The target is a BTB domain-containing protein from Glomeraceae, a family of soil fungi; the chain modelled here may be one domain of it.

Target sequence: MFLAFKSLHFKKLLEQIDKDSKAIVFHIEGVSYDCFYKLLYFIYTGKLDNNLTYEELIELYNESNWREIDDLKKIVSCRIINFVNENTWDELLLLGWKTKNDVIKNSAMKFVIDNWVKTKDTDKMRNLERVADIEWLEELIVAKLFGIGH

The binder is a 69-residue minibinder.

Starting design: MKKLSEANLPKHGRIEFYQADDGSLRVKFPEDKDPQPPSKLRKLTADELFEVLDQIDQAQKEQEKEAAQ

It sits against a run of target helices between W116 and F146. Most of the contact comes from the binder's helix 2. There L49, F50, V52 and L53 lie over a largely greasy surface that includes W116, L137 and I141, while D54 pairs with K120, D57 pairs with K144, and Q60 hydrogen-bonds to K144. At the other end, L4 and S5 in strand 1 rest on F146, F17 in strand 2 meets I141 and L145, and L25 in strand 3 reaches E138 and I141. Structures and binding effects alike are computed here, so experiments could disagree.

### Trial 1: F50W and D57V

Both swaps fall in helix 2. F50 lies against the target's W116, M125, E129 and L137. D57 touches W116 and forms a salt bridge with K144.

Looked at F50W with D57V today. Predicted call: strongly reduces binding. The starting design stays the running best. The model finds no reliable placement for the variant, so its contacts can't be read. One likely factor is that valine has no charge to offer K144, but the larger tryptophan could matter too.

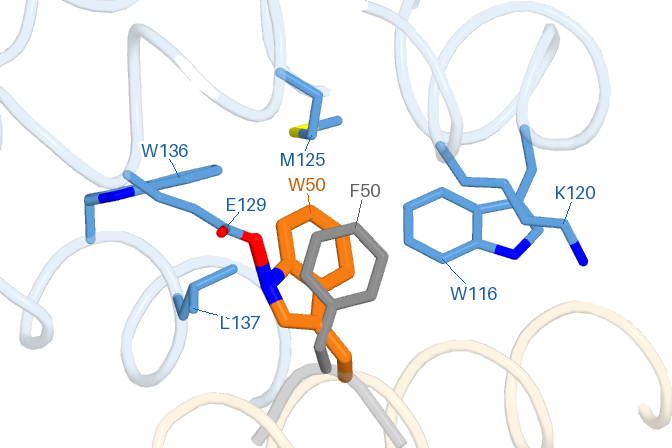
Close-up of F50W, with the old side chain in gray, the new one in orange and target residues, including W116, M125, E129 and L137, in blue. Here and below, any dashes link polar atoms that lie close in one sampled model; some don't hold up in repeat predictions, and the text doesn't count them.

### Trial 2: L49H and V52I

L49 covers the target's I134, L137, E138 and I141 from helix 2. V52, one turn along, touches I141.

The binder is changed by L49H and V52I. What follows for binding, as modelled, is a plain enhancement. Both swaps are carried forward into the new running best. H49 keeps I134, L137 and I141 but lets go of E138, and I52 stays on I141. Around them, L4 now reaches L145, Q19 meets F146, and L25 moves from E138 and I141 to V142. Isoleucine's extra bulk probably suits greasy I141, though the trial can't divide the credit between the two.

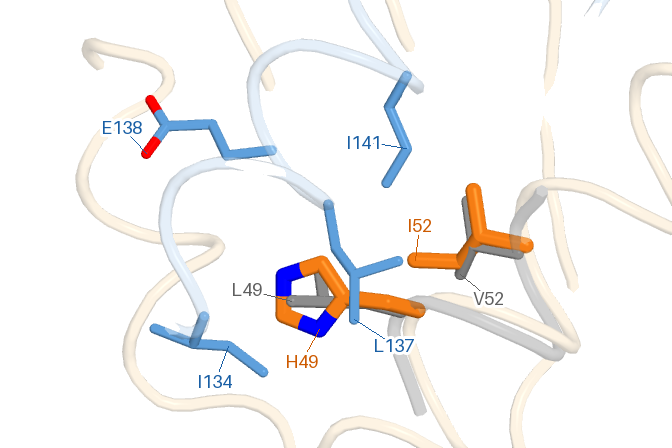
Close-up of L49H and V52I beside the target's I134, L137, E138 and I141.

### Trial 3: S5A and L53I

S5, in strand 1, has only marginal contact with the target's L145. L53, in helix 2, is buried among W116, L140, I141 and K144.

S5A plus L53I vs. the running best (predicted binding): a tie, or close to it. The running best is unchanged. A5 is as marginal as the serine was. I53 holds W116, L140 and I141 but drops K144. Leucine and isoleucine are similar in size and equally greasy, which probably explains why so little changes.

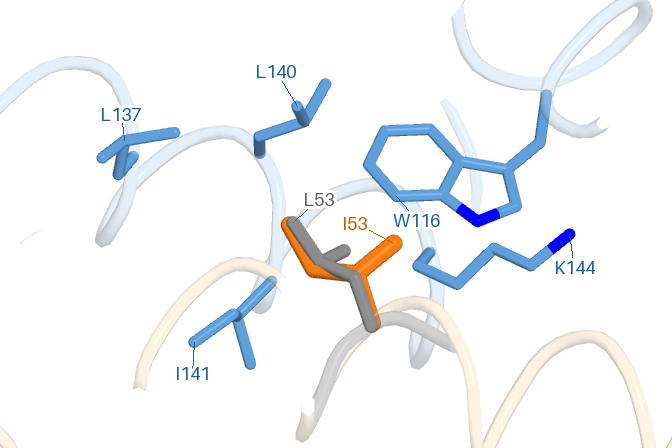
Close-up of L53I among the target's W116, L137, L140, I141 and K144.

### Trial 4: L25D and D47F

L25, in strand 3, now sits on the target's V142, L145 and F146. D47, in helix 2, lies close to E129, which carries the same negative charge.

Looked at L25D with D47F today. Predicted call: reduces binding. Neither swap is kept. D25 holds on to F146 and gains a hydrogen bond to H150, but loses V142 and L145. F47 removes the like charge yet finds no steady partner on the target. The likelier cost is a charged side chain placed where the target is mostly greasy.

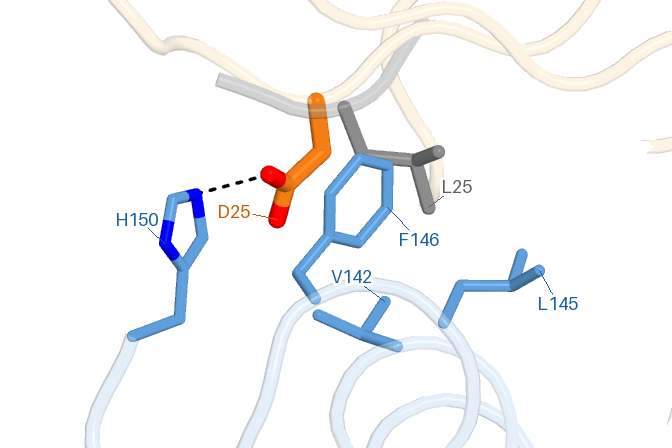
Close-up of L25D near the target's V142, L145, F146 and H150.

### Trial 5: L53D and D57I

This pair works on helix 2 again. L53 is buried against W116, L140, I141 and K144 of the target, and D57 touches W116 while holding its salt bridge to K144.

The binder is changed by L53D and D57I. What follows for binding is impairment, predicted to be large. The running best stands. No trustworthy pose comes out, so the new contacts are unknown. The pair probably suffers from a mismatch of polarity, with an acid facing a greasy pocket and a greasy residue facing a lysine.

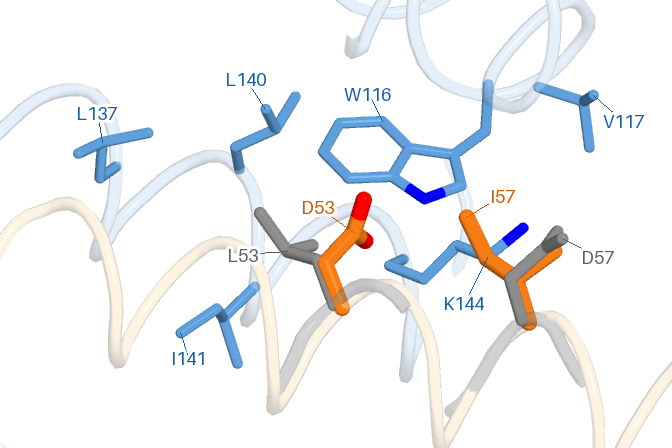
Close-up of L53D and D57I, laid onto the earlier design's pose, near the target's W116, L140, I141 and K144.

### Trial 6: D57A and Q60H

D57 bridges to the target's K144 and touches W116. Q60, one turn further along helix 2, hydrogen-bonds to both the backbone and the side chain of K144.

D57A plus Q60H vs. the running best (predicted binding): a large advantage to the running best, which stays in place. A57 still touches W116 but has lost K144, and H60 only grazes K144 and I148. Both swaps weaken the hold on K144, and the lost charge pairing is a likely part of the cost.

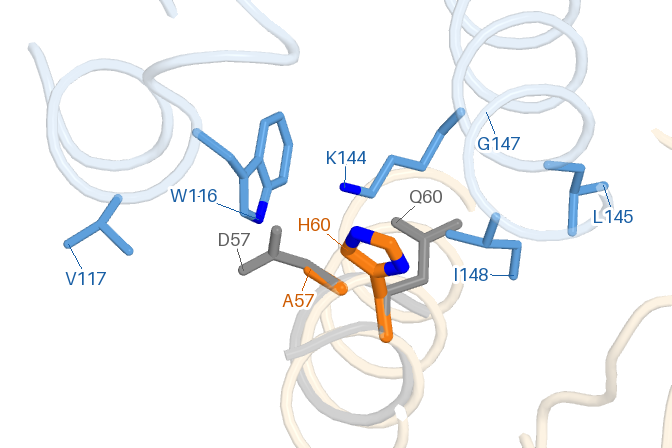
Close-up of D57A and Q60H near the target's W116, K144 and I148.

### Trial 7: F17R and I56V

F17, in strand 2, rests on the target's L145. I56, in helix 2, lies against K144 and L145.

Looked at F17R with I56V today. Predicted call: strongly reduces binding. Neither swap is carried on. The model settles on no dependable pose, so contacts can't explain the result. Arginine's charge is probably a poor match for greasy L145, while I56V is the milder change, trimming size but not character.

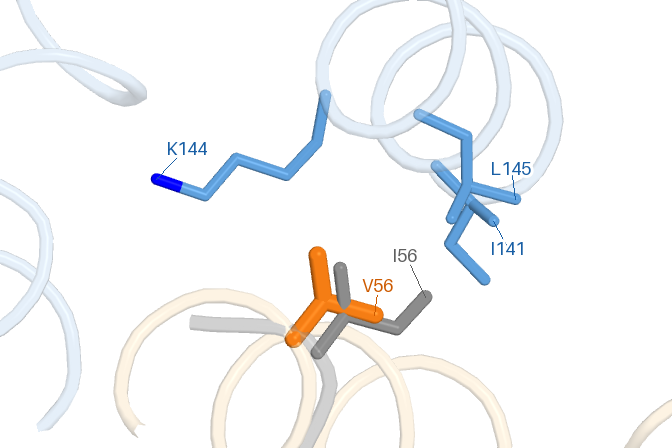
Close-up of I56V near the target's I141, K144 and L145.

### Trial 8: A46W and D57M

A46, at the start of helix 2, makes slight contact with the target's I134 and L137. D57 is the partner of K144, and also touches W116.

The binder is changed by A46W and D57M. What follows for binding is a large predicted impairment, and the running best holds. This happens despite added contact: W46 spreads over L128, E129, I134, W136 and L137, and M57 touches I113, W116 and K144. Methionine can't replace the salt bridge, which may be why more contact doesn't help. The strand side also shifts, with L4 leaving L145 and Q19 leaving F146.

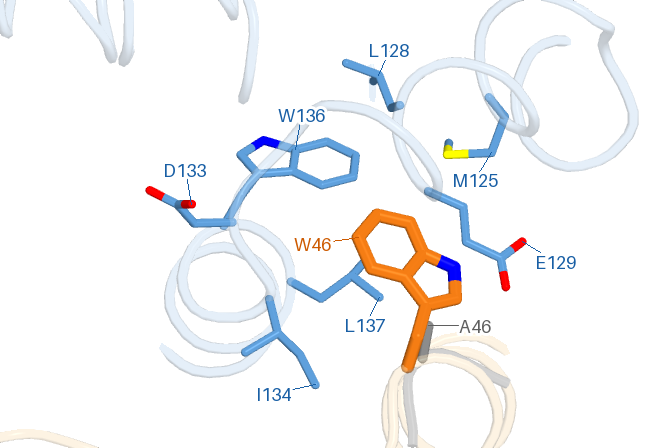
Close-up of A46W near the target's L128, E129, I134, W136 and L137.

### Trial 9: Q60H and K61D

Q60 hydrogen-bonds to the target's K144, backbone and side chain. Its neighbor K61 has only a slight brush with V117.

Q60H plus K61D vs. the running best (predicted binding): a large advantage to the running best, so nothing changes. Neither H60 nor D61 keeps a steady contact. Since K61 had little to lose, the missing hydrogen bonds at Q60 are the likelier cost, though the charge reversal at 61 isn't ruled out.

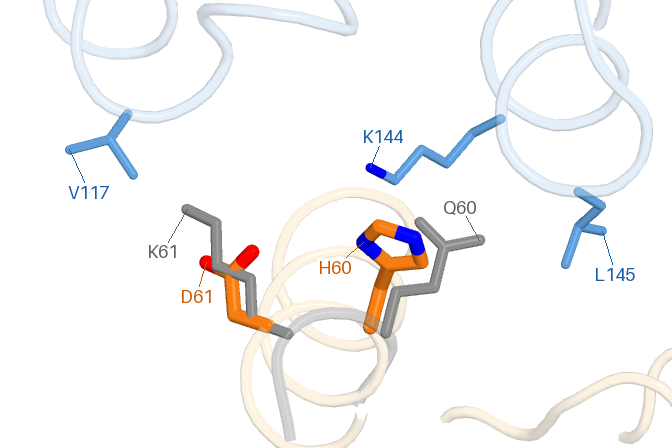
Close-up of Q60H and K61D near the target's V117, K144 and L145.

### Trial 10: A46N and F50L

A46 lightly meets the target's I134 and L137. F50 spans W116, M125, E129 and L137.

Looked at A46N with F50L today. Predicted call: strongly reduces binding. The running best stays. N46 makes fuller contact with I134 and L137, but L50 keeps only E129. Leucine is smaller than phenylalanine, and what it still touches is an acid, a poor partner for a greasy side chain. That is a likely reason, with A46N's share unknown.

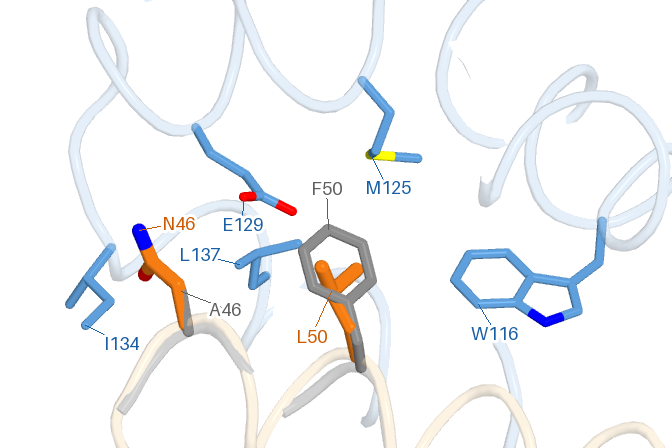
Close-up of F50L and A46N near the target's W116, M125, E129, I134 and L137.

### Trial 11: S39A and H49N

S39, in helix 1, just reaches the target's E138. H49, in helix 2, covers I134, L137 and I141.

The binder is changed by S39A and H49N. What follows for binding is impairment, again predicted to be large. Neither swap is kept. A39 has no steady contact, and N49 keeps L137 and I141 but loses I134. Asparagine is smaller than histidine and probably covers this patch less well.

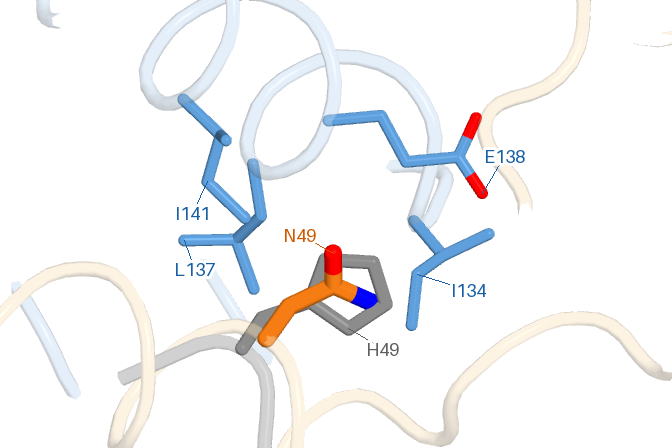
Close-up of H49N near the target's I134, L137, E138 and I141.

### Trial 12: P38A and F50K

P38, in helix 1, makes a slight contact with the target's E138. F50 is still the original phenylalanine, set against W116, M125, E129 and L137.

P38A plus F50K vs. the running best (predicted binding): a plain advantage to the variant. Both swaps are carried forward, making a new running best. A38 touches E138 as slightly as the proline did. K50 gives up L137, keeps W116, M125 and E129, and adds a salt bridge to E129. That pairing of opposite charges is the likely gain, though P38A came along with it.

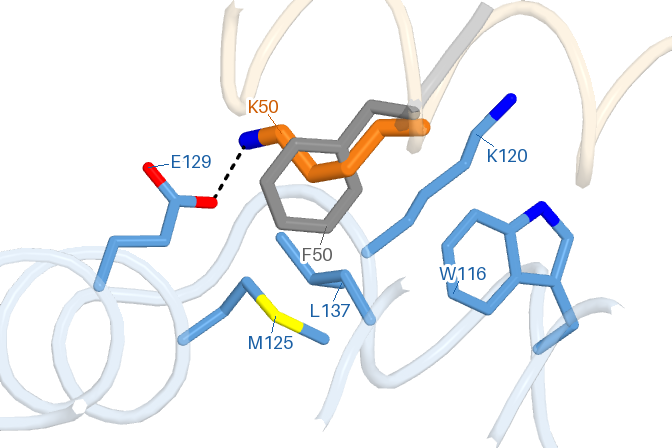
Close-up of F50K near the target's W116, M125, E129 and L137.

### Trial 13: A38S and L53Q

A38, new to the running best, lies at the edge of E138 on the target. L53 remains buried against W116, L140, I141 and K144.

Looked at A38S with L53Q today. Predicted call: strongly reduces binding. The running best is kept. With no settled pose, the new contacts can't be described. Glutamine is about leucine's size but polar, so it probably sits badly among W116, L140 and I141.

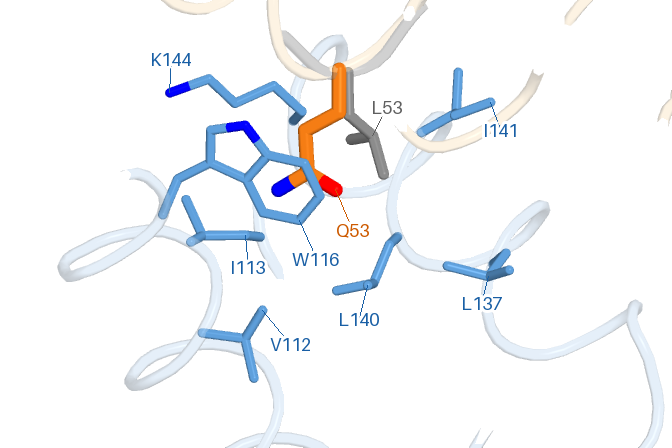
Close-up of L53Q, laid onto the earlier design's pose, near the target's W116, L140, I141 and K144.

### Trial 14: D21E and Q60L

D21 sits in a loop with no steady contact to the target. Q60 holds K144 through hydrogen bonds to its backbone and side chain.

The binder is changed by D21E and Q60L. What follows for binding is a plain predicted impairment, and the running best stands. L60 still lies against K144 but can't hydrogen-bond through its side chain, and L53 loses its own touch on K144. With D21 out of contact and its charge preserved, Q60L is the likelier cause.

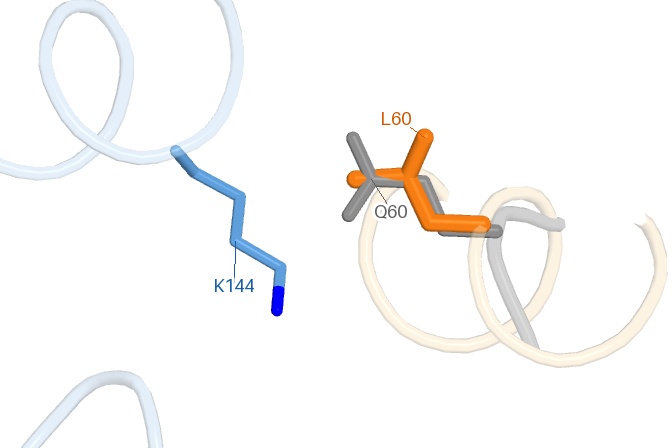
Close-up of Q60L beside the target's K144.

### Trial 15: F17M and R42F

F17 rests on the target's L145. R42, in helix 1, touches I134 and forms salt bridges with both E135 and E138.

F17M plus R42F vs. the running best (predicted binding): a large advantage to the running best, which remains. M17 keeps L145, while F42 keeps only E138 and has no charge to offer it. Losing two salt bridges is the likelier cost, though F17M may contribute.

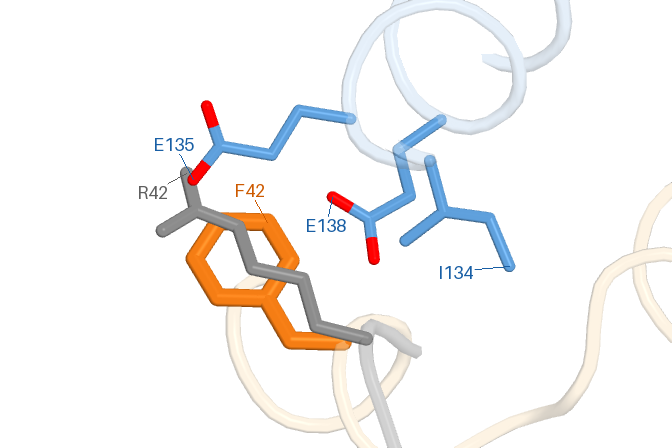
Close-up of R42F near the target's I134, E135 and E138.

### Trial 16: L4W and S39A

L4, in strand 1, touches the target's L145 and F146. S39, in helix 1, only skims E138.

Looked at L4W with S39A today. Predicted call: does next to nothing to binding. The running best is unchanged. W4 keeps F146 but not L145, L25 also drops L145, and A39 skims E138 as before. Tryptophan is still a large greasy partner for F146, which may be why the loss is tolerated.

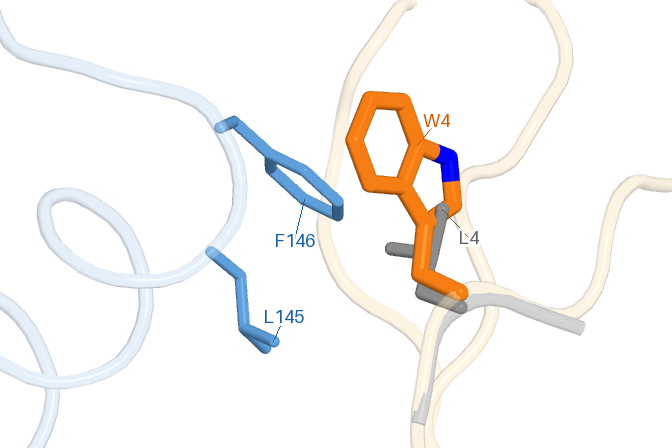
Close-up of L4W near the target's L145 and F146.

### The final design

The overall best is the design from trial 12, the start plus P38A, L49H, F50K and V52I. It is predicted to bind far better than the starting design.

Final design: MKKLSEANLPKHGRIEFYQADDGSLRVKFPEDKDPQPASKLRKLTADEHKEILDQIDQAQKEQEKEAAQ

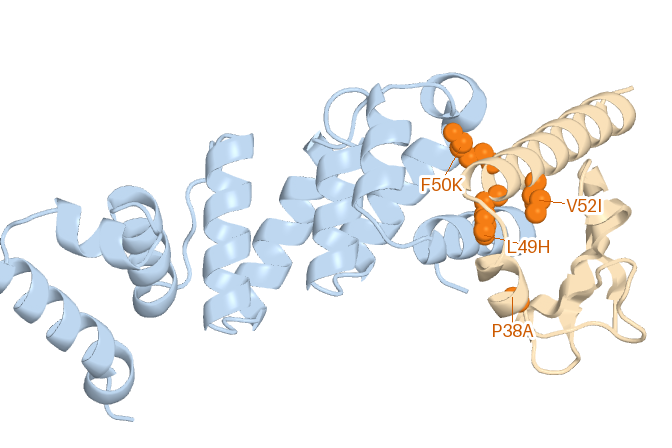
The whole final complex, target in pale blue and binder in pale orange, with side chains that differ from the start as orange spheres.

### What this target wants from a binder

The predictions favor a helix that is greasy at its center and charged or polar around it. Position 53 needs a greasy side chain for W116, L140 and I141: isoleucine ties with leucine, while aspartate and glutamine fall far behind, each with a partner swap. I52 and I56 add greasy contact nearby.

K144 wants an acid and a hydrogen-bonding partner. D57 fares far worse as valine, isoleucine, alanine or methionine, though never tested alone. Q60 loses as histidine twice and as leucine once, the last beside a swap that touches nothing. D54, bonded to W116 and K120, is never varied, so its value is only expected.

The target's acids want positive charge. K50 answers E129, where tryptophan and leucine do poorly, and R42 answers E135 and E138. Histidine at 49 suits I134, L137 and I141 better than asparagine appears to, with some doubt because S39A came along; S39A is harmless beside L4W in trial 16.

At the strand end, keep greasy residues toward V142, L145 and F146. Position 4 accepts tryptophan, L25 does badly as aspartate alongside D47F, and F17 is best left alone, though both of its swaps had company. Avoid uncharged replacements at D57, polar ones at L53, and bulk at A46 added just to gain contact. D47 still sits near E129 with the same charge, and that remains an open question.